Student: The target is a PilZ domain-containing protein, and the binder is a nanobody. Residues are numbered straight along each chain as shown.
Target sequence: MTERRKLERIDVDEVAYMFGDGASSRCRVLNMSEHGAAIELPSKRFVNSTFKLMLEKDRTVYSCRLIWSNDNRIGVSFE
Starting binder sequence: QVQLVESGGGLVQPGGSLRLSCAASGSISNFLYRGWYRQAPGKQRELVAHILRDGYTNYADSVKGRFTISRDNAKNTVYLQMNSLKPEDTAVYYCNESDNVPDPEEGYDPSEDDSWGQGTQVTVSS

Predicted structure:
């Protein structure tokens, strides 16, 4: 959790699905704001620079742009 | 195994331009990320620019509008065009190849999987 470095981010623990021009995959949203999120993947893998993210709880869909990745965690901005 | 060789550094006056090259040879991986970093004496190595496999580029705020990263996949080479150079751009410039995309707002922790070049000195001095 990096709450201090991203003061506008709210810690969450939400199941979500990444999808786009390929297969969907389940992931976990660690924190989010109106402008972006940190996401944990089940394992390290390459992620395209753009994709969709759907939260399981309310089916909200975000259009995401990759900002950073480190091992199995990624940071995105919402478009 | 993979070898990264930077070239194109040198001494230049403020306002000048340089073009850095990073050629990859040896056992070249299907990397997903290439980047340029720099390190001035007494400072931590910082991200300058990166390019992703799908061509998306990002830049540190301090170089936006002045530096351009590009690549030539046929030559396994990544370039950094540096225009309007300032004394604060003085540093050793390193290229890397990684499966990780660094956060431009945070420091980058090197991993064993990253490949780095030897560095090329850029000095901007009046």
Everything we say about effects comes from structures predicted by computer and judged at the modelled interface, not from measurements. Take the first step: leucine 52 to isoleucine with aspartate 54 to arginine, both in the binder's second CDR loop. Is binding to the target worse or better with this pair?

Tutor: Worse, by prediction, so the starting design remains the parent sequence. The contacts can't tell us why. The model doesn't settle on a trustworthy placement for the starting binder, and it doesn't find one for this variant either. Leucine to isoleucine is a mild change of shape, while aspartate to arginine reverses a charge, but neither residue can be tied to a target partner here.

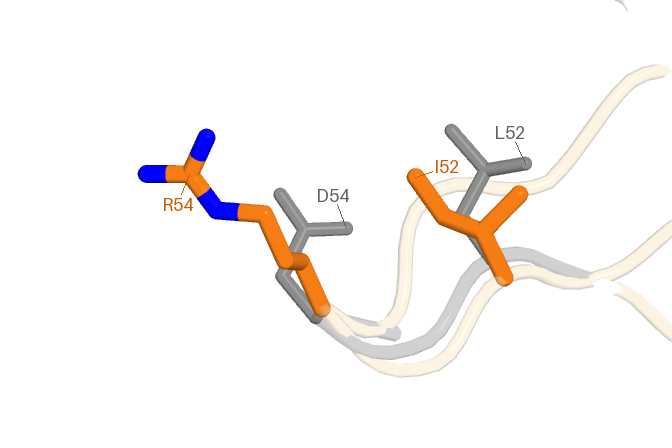
Leucine 52 to isoleucine and aspartate 54 to arginine, with old side chains gray, new ones orange and the old binder laid onto the new pose; target residues would be blue, but none is close enough to be drawn. These views use one predicted model apiece and draw its polar contacts as dashes; only those that persist from model to model count as bonds in the text.

Student: Next, tyrosine 56 to tryptophan in the second CDR loop, together with asparagine 100 to threonine in the third. What does this pair do to the strength of the complex?

Tutor: It weakens it, according to the prediction, and the parent sequence stays as it was. Again there is no dependable placement before or after, so the contacts leave the result unexplained. What we can say is chemical: tryptophan is bulkier than tyrosine, and threonine lacks asparagine's amide group.

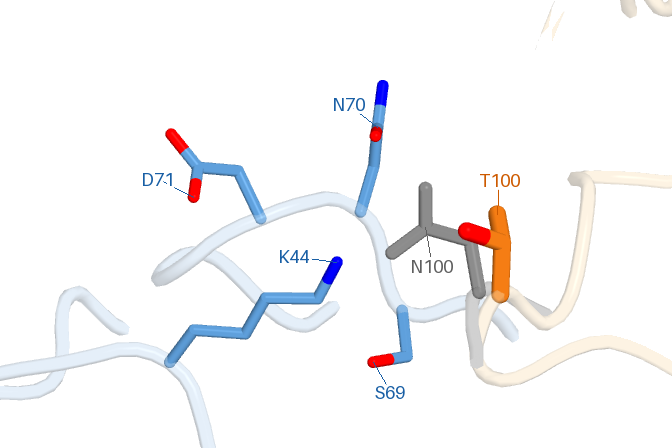
Asparagine 100 to threonine, with the target's Lys44, Ser69, Asn70 and Asp71.

Student: Now two aspartates in the third CDR loop both become phenylalanine: aspartate 99 to phenylalanine and aspartate 113 to phenylalanine. If we swap in this variant, does the binder hold onto the target any differently?

Tutor: Yes, it is predicted to hold on better, and both swaps carry forward into the parent sequence. Phe99 now rests against the target's Lys44, in a loop, where Asp99 had no reliable position. Phe113 makes no lasting contact with the target. A plausible reason is that a large aromatic ring at 99 can cover the long lysine side chain, but the two swaps arrived together, so neither can claim the gain alone.

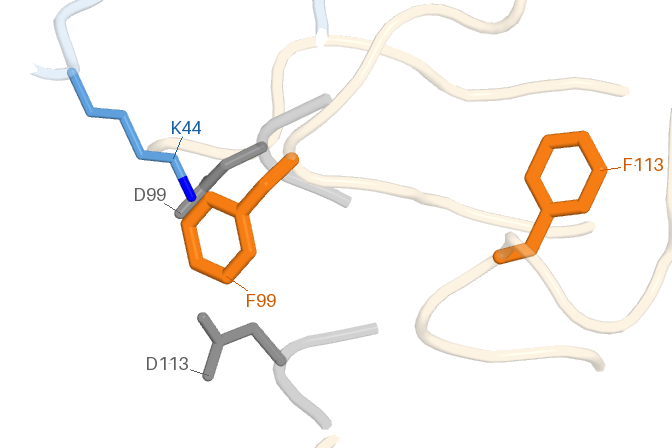
Aspartate 99 to phenylalanine and aspartate 113 to phenylalanine, with the target's Lys44.

Student: Arginine 53 to tryptophan in the second CDR loop, plus valine 101 to serine in the third. Is that harmful or helpful?

Tutor: Harmful, apparently, in the model's ranking; the parent sequence is unchanged. Before the swaps, Arg53 lies against the target's Phe46. Val101 sits on the target's Trp68, and its backbone hydrogen-bonds with Ser69 on the same strand. Afterwards neither residue can be placed with confidence. Serine is smaller and more polar than valine, which probably suits Trp68 less well, though the tryptophan at 53 may share the blame.

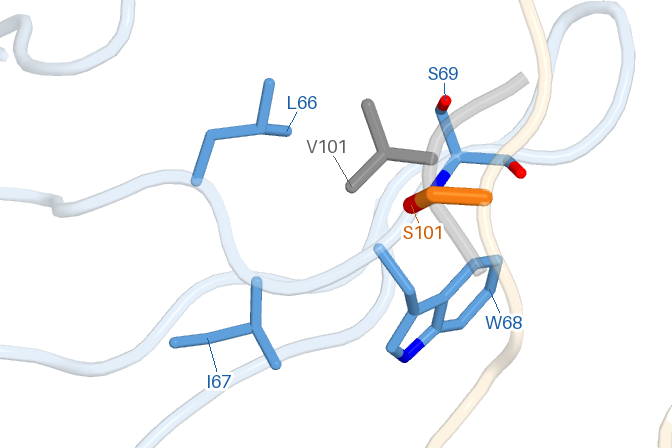
Valine 101 to serine, with the target's Leu66, Ile67, Trp68 and Ser69.

Student: Leucine 32 to asparagine in the first CDR loop, with asparagine 100 to aspartate in the third. Is binding to the target worse or better?

Tutor: Better, the prediction says, and both swaps join the parent sequence. Residue 32 touches the target's Phe46 either way. At 100, asparagine hydrogen-bonds to Asn70 and to the backbone of Asp71; aspartate keeps the Asp71 bond but trades the other for one to Ser69. Both side chains lie against Ser69 and Asn70. That is an exchange more than a clear gain, so the contacts don't really account for the improvement.

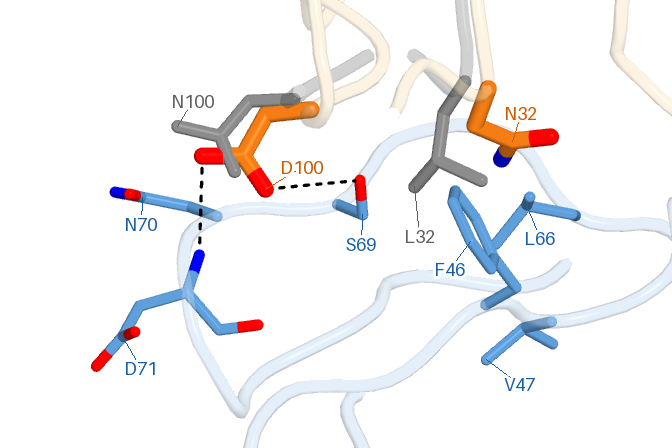
Leucine 32 to asparagine and asparagine 100 to aspartate, with the target's Phe46, Val47, Leu66, Ser69, Asn70 and Asp71.

Student: So the parent sequence now has Asp100. Try aspartate 54 to arginine again, this time with aspartate 100 to leucine. What do these swaps do to the strength of the complex?

Tutor: They weaken it a great deal in the prediction, and neither is kept. In the parent sequence, Asp54 hydrogen-bonds to both the side chain and the backbone of the target's Ser49, in a loop, while Asp100 bonds to Ser69 and the Asp71 backbone. With the swaps, the model loses a confident placement for both. Leucine's side chain can't form hydrogen bonds, a likely part of the loss, but the arginine came with it.

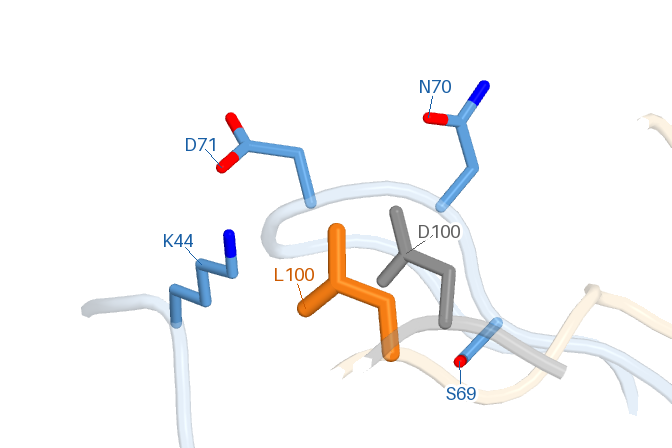
Aspartate 100 to leucine, laid onto the earlier design's pose, with the target's Lys44, Ser69, Asn70 and Asp71.

Student: What about a gentler change at 54, aspartate 54 to glutamate, alongside aspartate 100 to tyrosine? Does the binder hold onto the target any differently?

Tutor: Yes, it is predicted to lose hold badly, so the parent sequence stays. Both aspartates had the hydrogen bonds just described, and neither replacement has a dependable position. Glutamate keeps the negative charge but is longer, and tyrosine is much bulkier than aspartate. Size may therefore matter at one or both positions, but the pair doesn't say which.

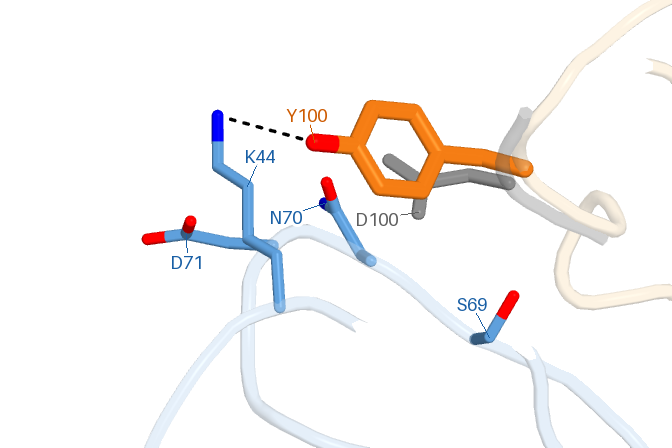
Aspartate 100 to tyrosine, with the target's Lys44, Ser69, Asn70 and Asp71.

Student: Then aspartate 54 to serine, with glutamate 106 to arginine in the third CDR loop. Harmful or helpful?

Tutor: Harmful, apparently, and by a wide margin in the computed ranking; nothing carries forward. Glu106 had no lasting contact with the target to lose, whereas Asp54 had its hydrogen bonds to Ser49. Serine is shorter and uncharged, so it may not replace them. Still, Arg106 brings a new positive charge, and its effect can't be separated out.

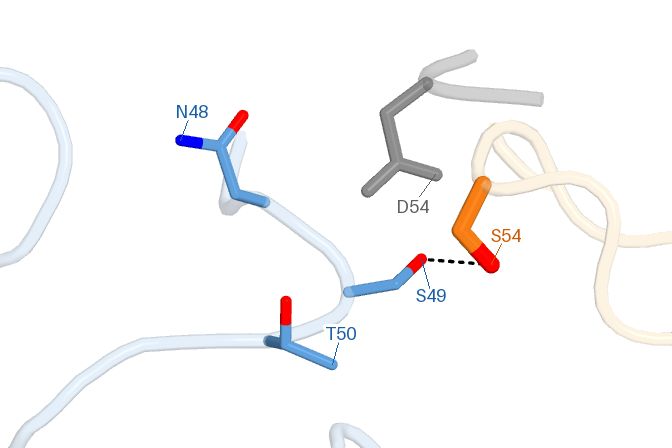
Aspartate 54 to serine, with the target's Asn48, Ser49 and Thr50.

Student: Asparagine 30 to lysine in the first CDR loop, and aspartate 100 to serine in the third. Is binding worse or better with these?

Tutor: Worse, as predicted, and the parent sequence is unchanged. Lys30 still lies against the target's Phe46, just as Asn30 did. Ser100 keeps only a hydrogen bond to Asn70, losing those to Ser69 and the Asp71 backbone. The binder's Glu105 gains a contact with the target's Thr2, which evidently doesn't make up the difference. The smaller serine probably reaches fewer partners.

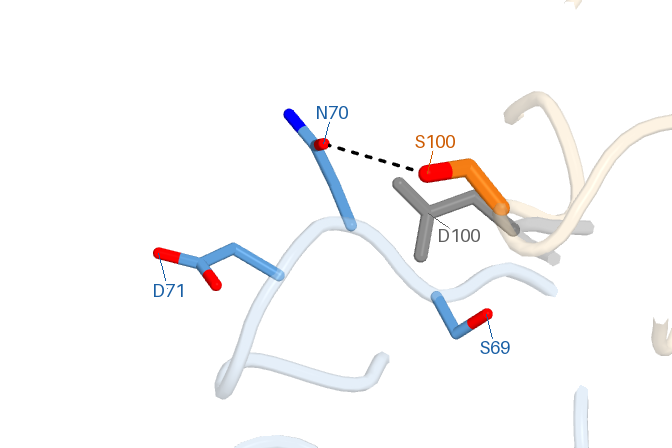
Aspartate 100 to serine, with the target's Ser69, Asn70 and Asp71.

Student: Position 100 once more: aspartate 100 to asparagine, with glutamate 105 to alanine nearby in the same loop. What does that do to the strength of the complex?

Tutor: It strengthens it, in the prediction, and both swaps enter the parent sequence. Asn100 still bonds to the Asp71 backbone and adds a bond to that residue's side chain, but gives up the one to Ser69. Glu105 had a salt bridge with the target's Arg5; Ala105 merely touches Thr2. Losing a salt bridge would not normally look like progress, so the contacts leave this gain partly unexplained.

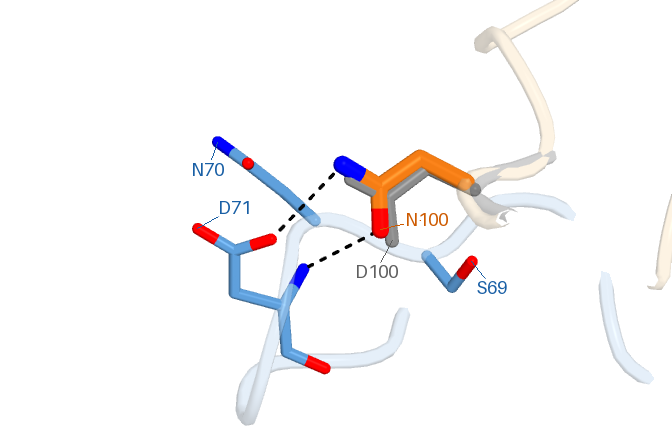
Aspartate 100 to asparagine, with the target's Ser69, Asn70 and Asp71.

Student: Two serines next: asparagine 30 to serine and arginine 53 to serine. Does the binder hold on any differently?

Tutor: Yes, it is expected to lose some hold, so the parent sequence stays. Both residues face the target's Phe46. Ser30 actually settles against it more firmly than Asn30, which only grazed it. Arg53 had good contact, and Ser53 is left with a glancing one. The likeliest reason is that short serine covers less of the phenylalanine than long arginine does.

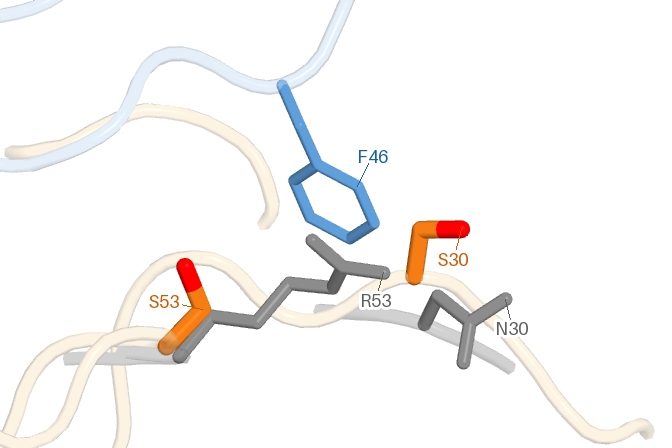
Asparagine 30 to serine and arginine 53 to serine, with the target's Phe46.

Student: Tyrosine 56 to alanine, with asparagine 100 to threonine. Harmful or helpful?

Tutor: Harmful, apparently, by the model's reckoning, and neither is kept. Tyr56 had rested on the target's Ser49 and Arg65; Ala56 just brushes Ser49. Thr100 touches Asn70 but loses both hydrogen bonds to Asp71. Alanine is too small to cover much, and threonine has no amide, so either swap could contribute.

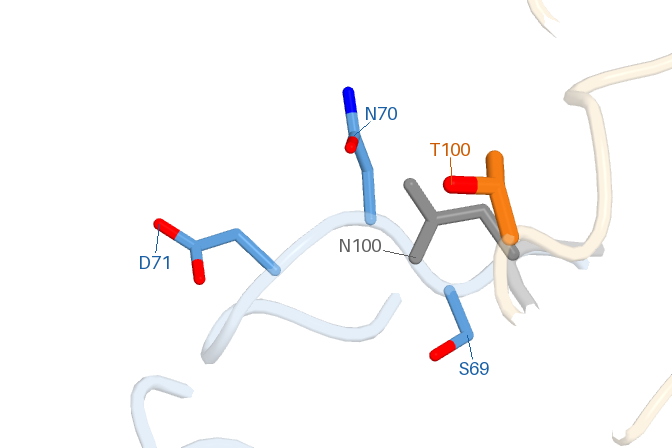
Asparagine 100 to threonine, with the target's Ser69, Asn70 and Asp71.

Student: Further along the third CDR loop, proline 102 to aspartate and aspartate 103 to glutamate. Is binding to the target worse or better?

Tutor: Much worse in the prediction; the parent sequence stands. Pro102 had only light contact with the target's Ile67 and Trp68. Asp103 lay against Trp68 and formed a salt bridge with Arg5. Neither new residue is placed reliably. A charge at 102 is probably a poor match for those hydrophobic neighbors, but the longer glutamate at 103 may matter too.

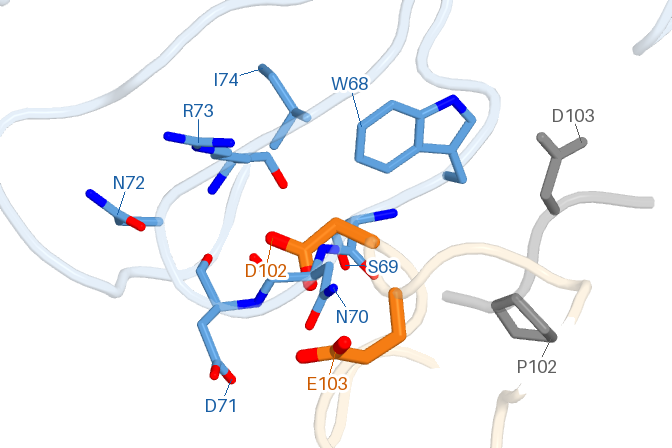
Proline 102 to aspartate and aspartate 103 to glutamate, laid onto the earlier design's pose, with target residues including Trp68, Ser69, Asn70 and Asp71.

Student: Arginine 53 to phenylalanine, together with phenylalanine 99 to proline. What do they do to the strength of the complex?

Tutor: They weaken it severely, the model predicts, and both are dropped. Phe99 had been covering three loop residues of the target, Lys44, Arg45 and Phe46, while Arg53 also touched Phe46. Neither replacement has a confident position. Proline is smaller and has no aromatic ring, so it likely can't provide the same cover, though Phe53 is also under suspicion.

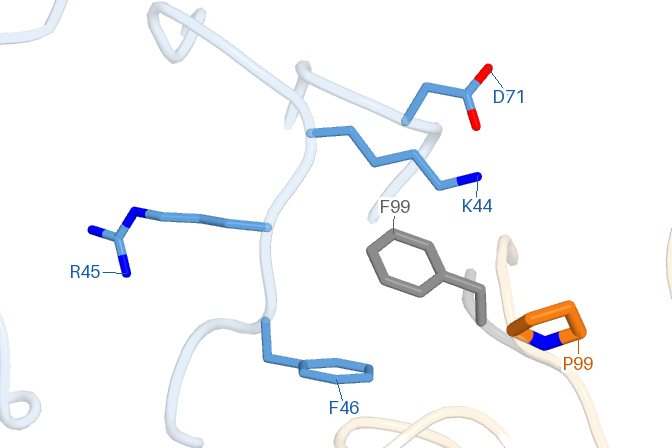
Phenylalanine 99 to proline, laid onto the earlier design's pose, with the target's Lys44, Arg45, Phe46 and Asp71.

Student: Asparagine 32 to glutamine in the first CDR loop, and tyrosine 56 to aspartate in the second. Does the binder hold onto the target any differently?

Tutor: Yes, it is predicted to hold on better, and both swaps carry forward. Gln32 keeps the contact with Phe46 and adds hydrogen bonds to Ser69 and to the Val47 backbone. Asp56 still touches Ser49 and now forms a salt bridge with Arg65. Ala105 loses its touch on Thr2. Opposite charges at 56 and 65 plausibly help, as may glutamine's longer polar side chain, but the shares can't be divided.

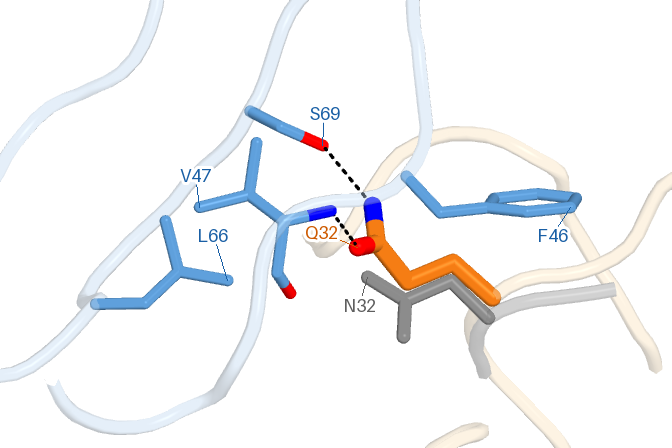
Asparagine 32 to glutamine, with the target's Phe46, Val47, Leu66 and Ser69.

Student: Alanine 105 to arginine, with glutamate 112 to glutamine, both in the third CDR loop. Harmful or helpful?

Tutor: Neither, apparently; the predicted ranking is about the same, and the parent sequence is retained. Ala105 and Glu112 had no lasting contact with the target. Arg105 only skims Ile67 and Trp68, and Gln112 still has no settled partner. With so little contact changed, a flat result is unsurprising.

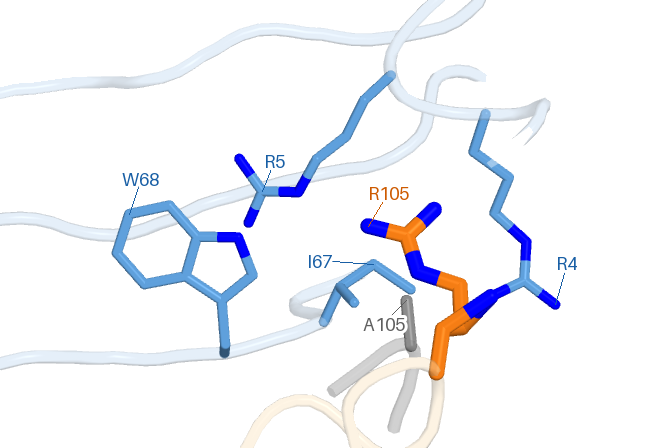
Alanine 105 to arginine, with the target's Arg4, Arg5, Ile67 and Trp68.

Student: Aspartate 103 to asparagine and proline 104 to asparagine. Is binding worse or better with these?

Tutor: Far worse, in the prediction, so neither is adopted. Asp103 had rested on the target's Trp68 and Pro104 on Ile67, and both placements lose the model's confidence. Polar asparagine is probably less suited than proline to Ile67. Asparagine is close to aspartate in size, so bulk is an unlikely explanation at 103.

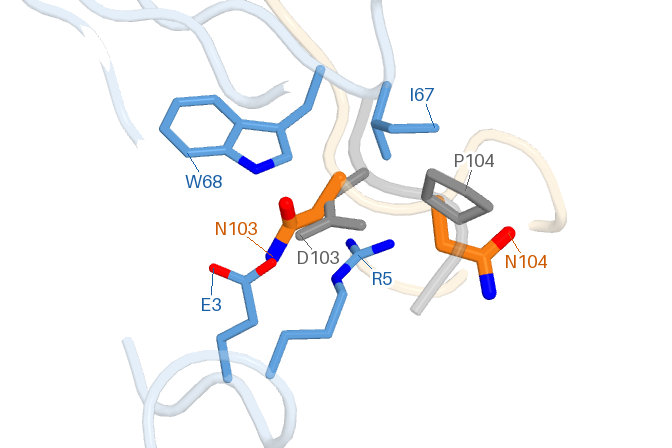
Aspartate 103 to asparagine and proline 104 to asparagine, laid onto the earlier design's pose, with the target's Glu3, Arg5, Ile67 and Trp68.

Student: Which sequence comes out best overall?

Tutor: The one carrying glutamine 32 and aspartate 56. It is predicted to be far better than the start, with a confidently modelled interface.
Best binder sequence: QVQLVESGGGLVQPGGSLRLSCAASGSISNFQYRGWYRQAPGKQRELVAHILRDGDTNYADSVKGRFTISRDNAKNTVYLQMNSLKPEDTAVYYCNESFNVPDPAEGYDPSEFDSWGQGTQVTVSS

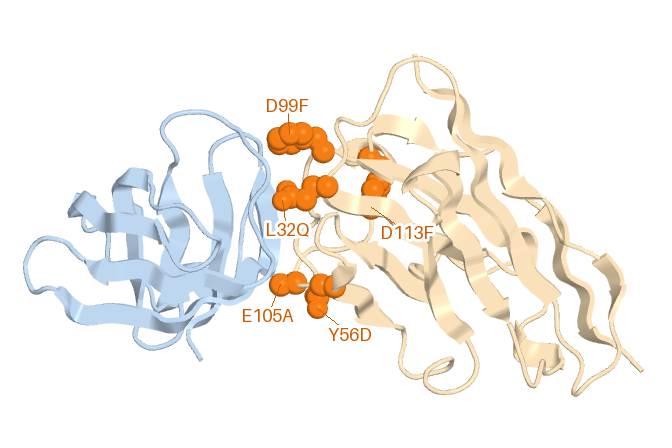
The whole complex, target pale blue and binder pale orange, with side chains that differ from the start as orange spheres.

Student: So what does this target want from a binder?

Tutor: The predictions favor a large aromatic at 99 to cover Lys44, Arg45 and Phe46, and arginine at 53 beside it; tryptophan, serine and phenylalanine at 53 all came in losing pairs. They favor aspartate at 54, bonded to Ser49, since arginine, glutamate and serine never appeared in a winning pair. At 56, an acid that can pair with Arg65 looks better than tyrosine, and at 32 a polar glutamine looks promising.

At 100, keep asparagine or aspartate, which can bond around Ser69 to Asp71; avoid leucine, tyrosine, serine and threonine. Along the Ile67 and Trp68 strand, keep valine 101, proline 102, aspartate 103 and proline 104, and be wary of added polarity or charge there. Position 105 seems tolerant.

Nearly all of this comes from paired swaps, so treat each position as a strong hint to be tested singly.